Designing a nanobody against ferredoxin:thioredoxin reductase

The target is ferredoxin:thioredoxin reductase from Methanosarcinales.

Target sequence: MQFNNPLEEEFYEKSKKNAVQTGYRLNPDYDVVVIAVKGITNNKKEYGEWYCFCQKRTGDKEADKKIICPCAARNRDIEMRGSCRCGLYIK

Starting nanobody, numbered sequentially along the chain: QVQLAESGGGLVQAGGSLRLSCAASGRTSDLDVMGWFRQAPGKERDFVAGIYVEQDTPYYADSVKGRFTITRDNYKNTLYLQMDSLKPEDTAVYYCKGLKVFVGYLKFYRVWGQGTLVTVSS

Folding the sequences together gives this model.
Amino acid sequence: MQFNNPLEEEFYEKSKKNAVQTGYRLNPDYDVVVIAVKGITNNKKEYGEWYCFCQKRTGDKEADKKIICPCAARNRDIEMRGSCRCGLYIK
Amino acid sequence: QVQLAESGGGLVQAGGSLRLSCAASGRTSDLDVMGWFRQAPGKERDFVAGIYVEQDTPYYADSVKGRFTITRDNYKNTLYLQMDSLKPEDTAVYYCKGLKVFVGYLKFYRVWGQGTLVTVSS
């Protein structure tokens, strides 16, 4: 899978590495990955950080650090439910 | 189950406008994400626009930003794509997609519509 946008490609490549390093996988569903990568990259462009698109930003940069992808809840959500909230990472 | 039905496609001159609709039926309160994809003849499926239901922030492919607008009517459970300033390269079958990211167990729930053809003539 490739993305034409350089920021999207950068994020996708980093996400692949993170999945391997943490013992998880990227979702094999093409559409889920595309939606997540584009949504999170849009947040980077609009708000300056790779915020998860599936969690609400408060506007406070310190409070919002916990929703920078991979978010603080990712590992717990994967272990409890099989995937993170955006669907990007699965067990 | 959720079912999606696209409508609103057709033939339009370059520079014109169309509004696509994606009607969702069934257990529609379960959808977390909705979006539009398109597939031109001989090409791979391409992302157009998406919206996360809890966030009111749409996002777009670079090729349609500023020309297309995605909106959602929660009461009717309908997703819209307003397409303005249409170009011949926008010609494609447009597909609506809905996803449920959390289902209370470890599995995604995703659906596609049948597609609606948009043809933009020069």
């Amino acid at each position: 899978m490739q993305f034409n946008n350089p920021l999207e490609e950068e994020f996708y490549e980093k996400s692949k590495k993170n999945a391997v390093q943490t013992g998880y996988r990227l979702n094999p569903d093409y559409d889920v990955v595309v939606i997540a990568v584009k949504g999170i990259t849009n947040n980077k462009k609009e708000y300056g950080e790779w915020y998860c698109f599936c969690q609400k930003r408060t506007g406070d940069k310190e409070a919002d650090k916990k929703i920078i992808c991979p978010c603080a809840a990712r590992n717990r959500d994967i272990e409890m439910r099989g995937s993170c909230r955006c669907g990007l990472y699965i067990k | 189950q959720v079912q999606l039905a696209e409508s609103g496609g057709g033939l339009v001159q370059a520079g014109g406008s169309l509004r696509l609709s994606c009607a969702a039926s069934g257990r529609t309160s379960d959808l977390d994400v909705m979006g539009w994809f398109r597939q031109a003849p001989g090409k791979e499926r391409d992302f157009v626009a998406g919206i996360y239901v809890e966030q009111d922030t749409p996002y777009y492919a670079d090729s349609v930003k500023g020309r297309f607008t995605i909106t959602r009517d929660n009461y009717k459970n309908t997703l819209y794509l307003q397409m303005d300033s249409l170009k011949p390269e926008d010609t494609a079958v447009y597909y609506c997609k809905g996803l449920k990211v959390f289902v209370g167990y470890l599995k995604f729930y995703r659906v596609w519509g049948q597609g609606t053809l948009v043809t933009v003539s020069s």

Structures and outcomes alike are computed rather than measured, with each effect drawn from a comparison of predicted interfaces.

The first variant, Y52I, ranks about level with the starting design. In the binder's CDR2 loop, Tyr52 rests against target Phe53 and Cys54, whereas isoleucine reaches only Phe53. Binder Gln55 also loses its hydrogen bond to the backbone of the target's own Gln55. These contacts appear dispensable here, and the starting design remains the current lead.

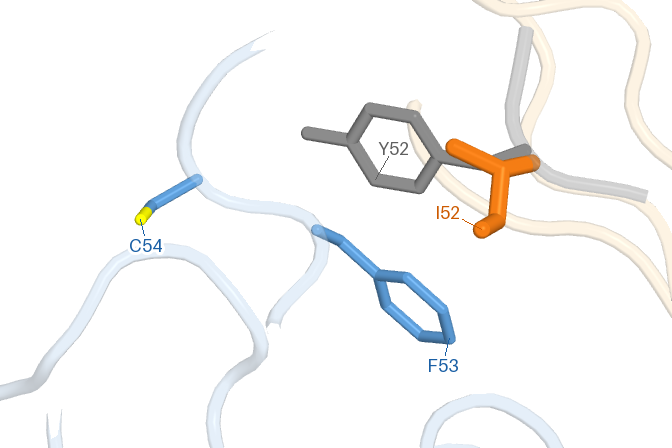
Y52I beside target Phe53 and Cys54, with the old side chain in gray, the new one in orange and target residues in blue. Here and below, any dashes link polar atoms that lie close in one sampled model; the description keeps to bonds found in a majority of the models.

V101M/L106R, in CDR3, leaves predicted binding essentially unchanged. The longer Met101 keeps valine's contact with target Cys86 and extends to Phe53, while Arg106 gives up leucine's contact with target Gly82. The effects may cancel or may both be small, and neither mutation is kept.

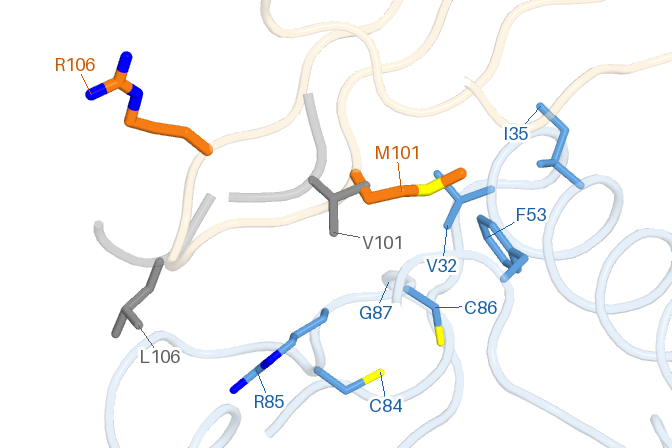
V101M/L106R, with target residues including Phe53, Arg85 and Cys86.

Y59E is predicted to diminish binding severely. Tyr59 of CDR2 lies across target Lys38, Gly39 and Asn42, and with glutamate there the model cannot place the nanobody reliably. A glycine leaves a flat patch on a helix, which a ring can cover. Losing that cover probably costs more than any attraction to Lys38 could repay.

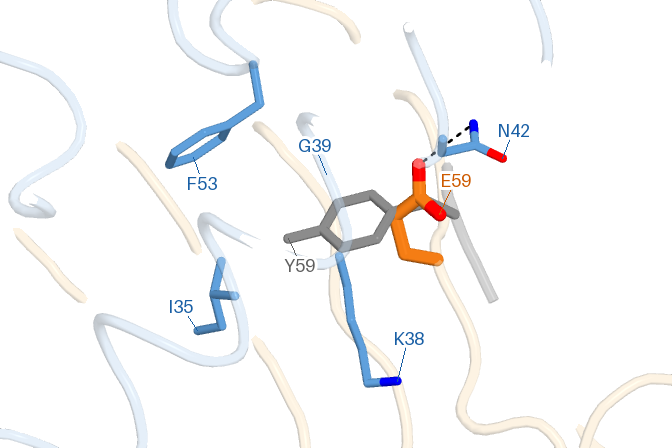
Y59E near target Ile35, Lys38, Gly39, Asn42 and Phe53.

With Y52V/P58Y, the ranking hardly moves and the current lead stays. Like isoleucine, Val52 holds target Phe53 but lets go of Cys54. Binder Pro58 only grazes target Asn42, and the much larger tyrosine finds no lasting partner, suggesting that bulk at this CDR2 position adds little.

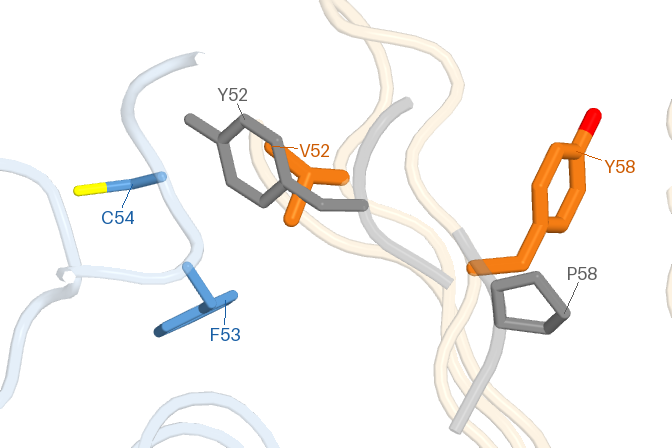
Y52V/P58Y, shown with target Phe53 and Cys54.

V103E/R110S brings a predicted gain and becomes the current lead. In CDR3, the salt bridge from Arg110 to target Asp29 gives way to a hydrogen bond from the compact serine. Glu103 brushes the oppositely charged target Arg81, where valine had no stable contact, and framework Phe47 picks up target Ile35. Either mutation could be responsible, but the salt bridge from position 110 is evidently not essential.

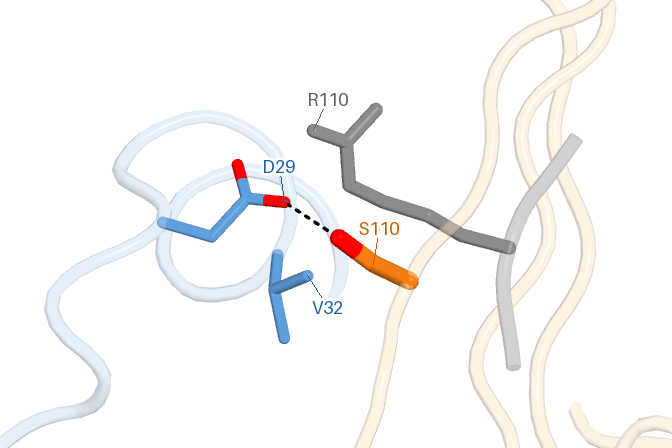
R110S next to target Asp29 and Val32.

Adding M34R/L99Y is predicted to boost binding, and both mutations are carried forward. Leu99 in CDR3 touches only target Val32. Tyrosine retains that contact, reaches Ile35 and hydrogen-bonds to the backbone of Cys86, a fitting use of a hydrophobic ring with a polar tip. Position 34 in CDR1 has no persistent target contact before or after, so Tyr99 is the likelier cause, although it is not tested alone.

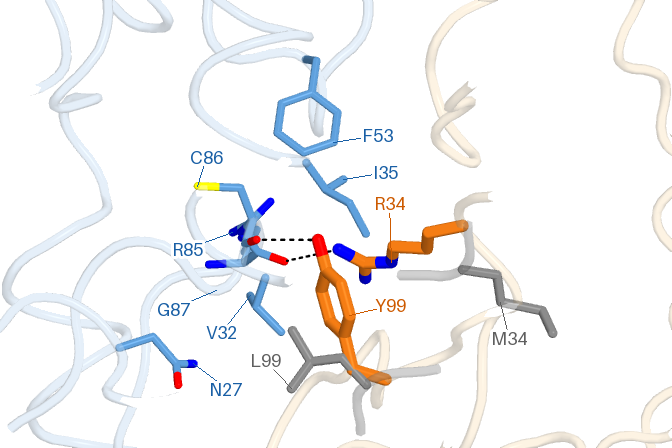
M34R/L99Y, with target residues including Val32, Ile35 and Cys86.

Y59H ranks higher and joins the current lead. Histidine preserves the tyrosine's packing against target Lys38, Gly39 and Asn42 and its hydrogen bond to the Ile35 backbone. It adds a bond to the Gly39 backbone and a contact with target Phe53, while framework Lys65 gains a hydrogen bond to target Asn42. The gain belongs to this mutation alone, probably because a smaller ring with two nitrogens can both cover the helix and bond to it.

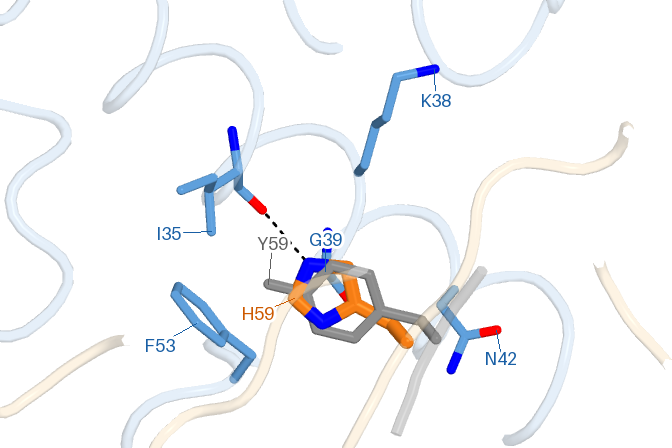
Y59H among target Ile35, Lys38, Gly39, Asn42 and Phe53.

By the model, K97E/L106N is far less likely to bind, and no dependable complex emerges. In the current lead, CDR3 Lys97 forms a salt bridge with target Asp29 and lies against Asp31, while Leu106 has no regular partner. Placing a negative charge beside these aspartates is the most plausible cause, though the paired mutations are not separated.

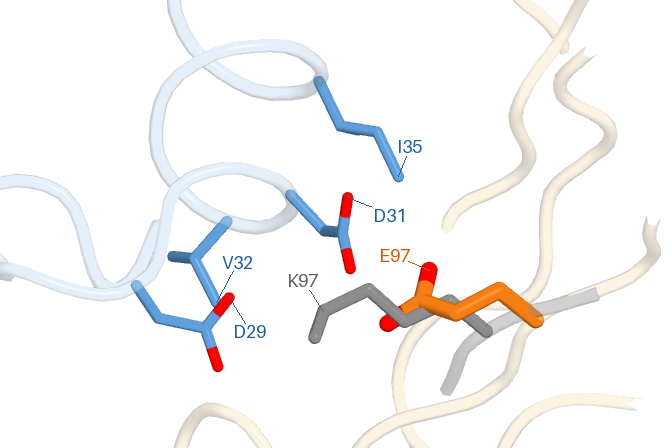
K97E with target Asp29, Asp31, Val32 and Ile35.

T57Q/F108H makes no appreciable difference to the ranking and is set aside. Thr57 in CDR2 merely skims target Phe53, whereas the longer glutamine hydrogen-bonds to the target backbone at Phe53 and Gln55 and meets Lys56. In CDR3, His108 loses phenylalanine's contact with target Val32 and only just reaches Asn27. A gain in one loop may offset a loss in the other.

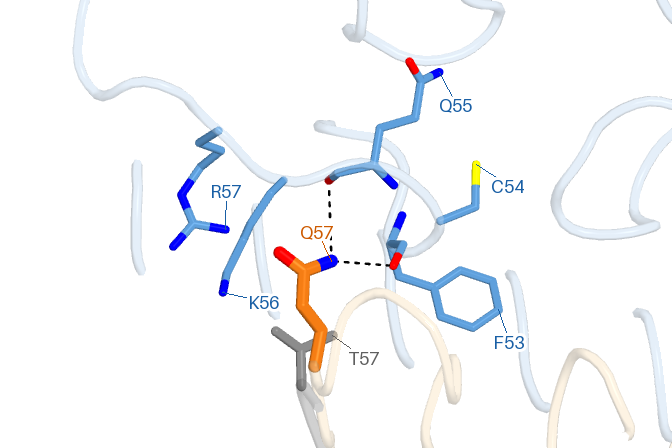
T57Q along the target segment from Phe53 to Arg57.

Q55R/T57Q ranks alongside the current lead without replacing it. Binder Arg55 trades glutamine's packing against target Gln55 and Lys56 for a hydrogen bond to the Cys54 backbone. Binder Gln57 now makes only glancing contacts, so its hydrogen bonding seems to depend on the residues around it.

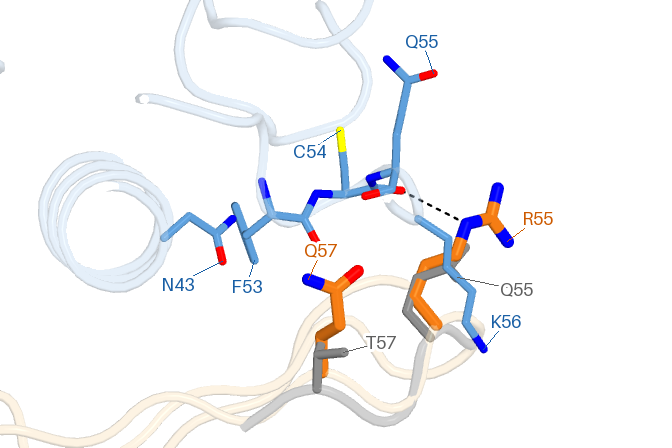
Q55R/T57Q near target Asn43, Phe53, Cys54, Gln55 and Lys56.

A large predicted loss follows P58V/Y99E/S110P. The complex is too uncertain for new contacts to be read, but the old ones offer clues. Glutamate removes the Tyr99 ring that sits against target Val32 and Cys86, and proline lacks the hydroxyl with which Ser110 can bond to target Asp29. Binder Pro58 has no firm contact to lose, which points toward the CDR3 mutations.

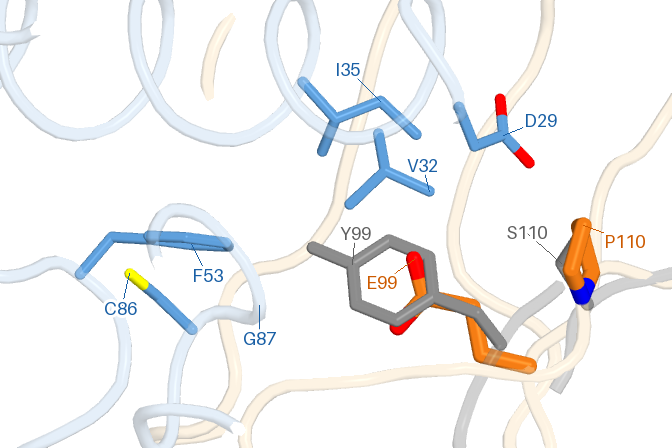
Y99E and S110P overlaid on the current lead's pose, near target Asp29, Val32 and Cys86.

Y52I/H59S ranks far lower. Of histidine's contacts, the small Ser59 retains only target Lys38, and the backbone hydrogen bonds disappear. Ile52 keeps target Phe53 but loses Cys54 and a hydrogen bond that Tyr52 makes to the Arg85 backbone in the current lead. Because Y52I was neutral in the starting design, H59S is the stronger suspect, although that earlier comparison did not involve the Arg85 bond.

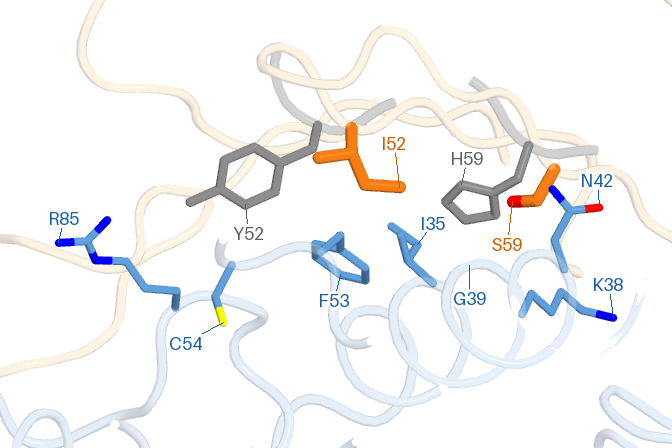
Y52I/H59S, with target residues including Lys38, Gly39, Phe53 and Arg85.

Q55R/Y99G is predicted to diminish binding sharply. Glycine has no side chain to replace tyrosine's packing on target Val32 and Cys86 or its backbone hydrogen bond, and it may also loosen CDR3. Binder Arg55 exchanges glutamine's packing for a bond to the target Phe53 backbone. Since Q55R was tolerated alongside T57Q, the missing ring probably explains most of the drop.

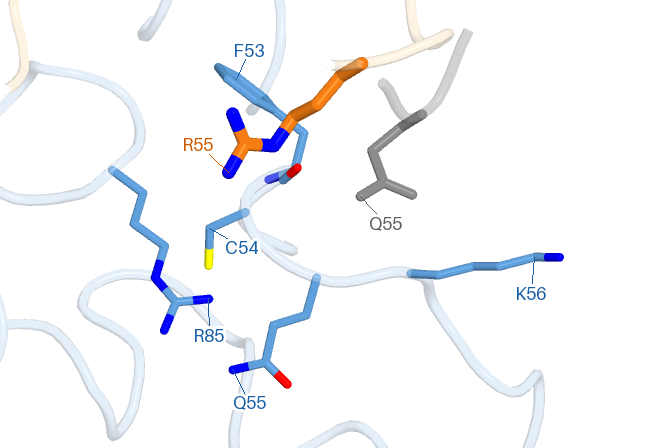
Q55R beside target Phe53, Cys54, Gln55, Lys56 and Arg85.

For H59N/S110D, the predicted loss is large. Asn59 still touches target Lys38 and Gly39 but makes none of histidine's backbone hydrogen bonds, suggesting that polarity alone cannot stand in for the ring. Asp110 replaces serine's hydrogen bond to target Asp29 with a nearby like charge. Either defect could account for the result.

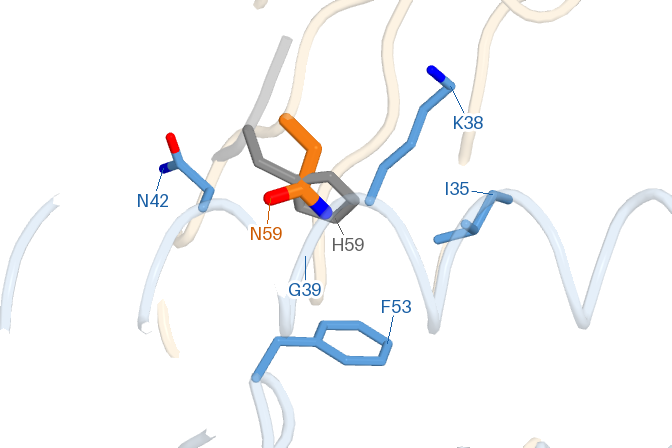
H59N facing target Ile35, Lys38, Gly39, Asn42 and Phe53.

Y99L/F102M is less likely to bind, by the model. Returning to Leu99 preserves contact with target Val32 but forfeits the packing and hydrogen bond at Cys86. Phe102 in CDR3 spreads over target Asp77, Arg81, Ser83 and Arg85, whereas methionine scarcely reaches Arg81. A new salt bridge from binder Glu103 to Arg81 apparently cannot make up for removing the two rings.

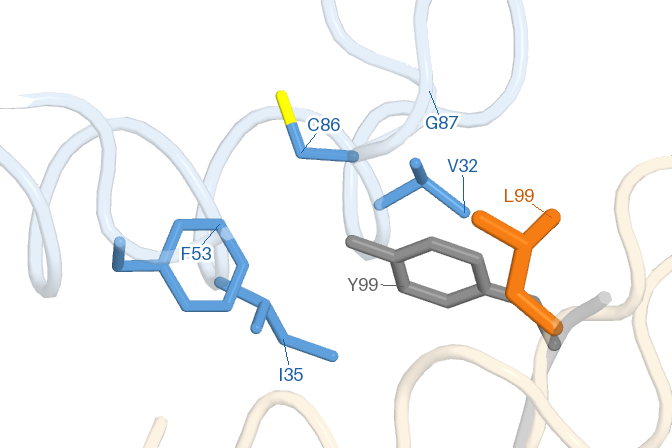
Y99L with target Val32, Ile35, Phe53, Cys86 and Gly87.

V53W/T57Q/F108H yields no clear predicted change and is not retained. Binder Gln57 again bonds to the target backbone at Phe53 and Gln55, while His108 keeps target Asn27 but loses Val32. Neither valine nor tryptophan at binder position 53 engages the target steadily, which fits the similar outcome of T57Q/F108H.

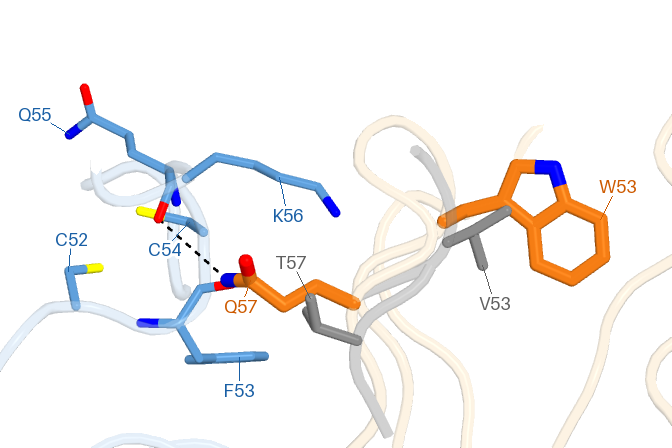
V53W and T57Q along the target segment from Cys52 to Lys56.

Y52Q/P58Y/H59Q falls far below the current lead in rank. Gln59 touches only target Gly39, without histidine's hydrogen bonds. Gln52 maintains contact with target Phe53 and Cys54 but drops the Arg85 bond, and Tyr58 just brushes target Asn42. The mutations are not separated, yet once again a steep decline accompanies removal of the ring at position 59.

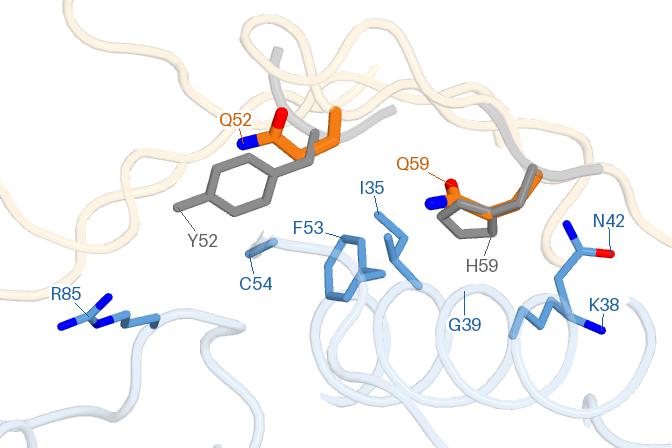
Y52Q and H59Q, with target residues including Gly39, Phe53, Cys54 and Arg85.

H59Y/Y99F/F102W gives a predicted loss, even though every position stays aromatic. Tyr59 lacks histidine's bond to target Gly39 and its contact with Phe53, reversing an earlier gain. Phe99, without a hydroxyl, keeps target Val32 but loses Cys86, and Trp102 retains phenylalanine's partners except target Ser83. The placement of polar atoms on the rings therefore seems to matter too.

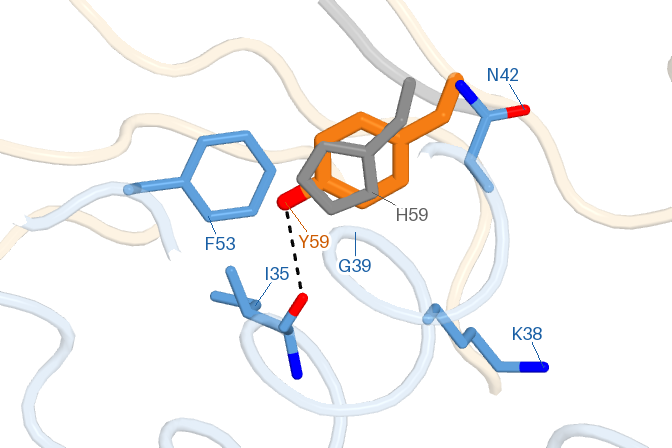
H59Y against target Ile35, Lys38, Gly39, Asn42 and Phe53.

Q55V/T57Q/K100E is predicted to boost binding and becomes the current lead. Val55 keeps glutamine's contacts with target Gln55 and Lys56 and adds Cys54, while binder Gln57 reaches a hydrogen bond with target Arg57 that threonine did not make. Binder Tyr99 shifts its hydrogen bonding from target Cys86 to Asn27. Position 100 in CDR3 has no stable contact with either charge, so the contacts do not reveal its role. T57Q brought no net gain in other combinations, suggesting that it needs Val55 beside it or that the other mutations supply the benefit.

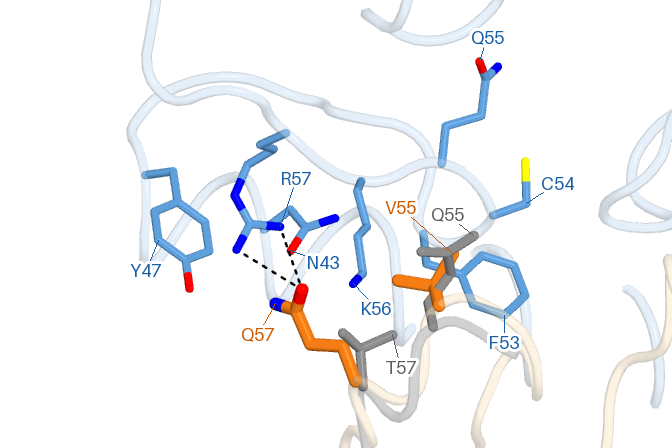
Q55V and T57Q, with target residues including Cys54, Gln55, Lys56 and Arg57.

This variant is the best overall and ranks far higher than the starting nanobody. It carries M34R/Q55V/T57Q/Y59H/L99Y/K100E/V103E/R110S.

Final sequence: QVQLAESGGGLVQAGGSLRLSCAASGRTSDLDVRGWFRQAPGKERDFVAGIYVEVDQPHYADSVKGRFTITRDNYKNTLYLQMDSLKPEDTAVYYCKGYEVFEGYLKFYSVWGQGTLVTVSS

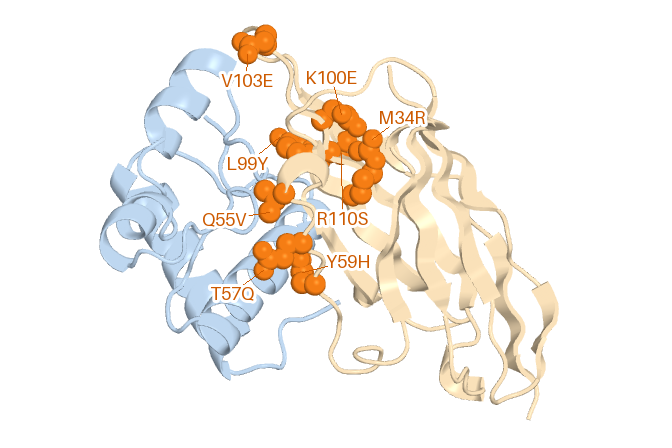
The whole final complex, with the target in pale blue, the binder in pale orange and side chains that differ from the start as orange spheres.

Against this target, the predictions most clearly favor a ring at binder position 59, covering the target helix around Gly39. Histidine, which also bonds to the helix backbone, does better than tyrosine. They favor tyrosine at 99 as well, with its ring against target Val32 and its hydroxyl available to nearby polar groups, though that evidence comes from combined mutations. The acidic patch at target Asp29 and Asp31 is well served by lysine at 97 and a small, neutral hydrogen bond donor at 110.

Around these positions, the predictions favor Val55 with Gln57 along the target loop from Cys54 to Arg57, and are consistent with keeping Phe102 and Glu103 near target Arg81. Binder Val33, Phe37 and Phe47 provide hydrophobic cover for target Ile35, although none is varied. Position 52 accepts smaller hydrophobic residues in the starting design, and extra bulk at 53 or 58 shows no benefit. The changes to avoid, by the model, are those that accompany the largest losses: removing the ring at 59, putting glycine or glutamate at 99, introducing proline at 110, and placing acidic side chains at 97 or 110, where they face the target's own negative charge.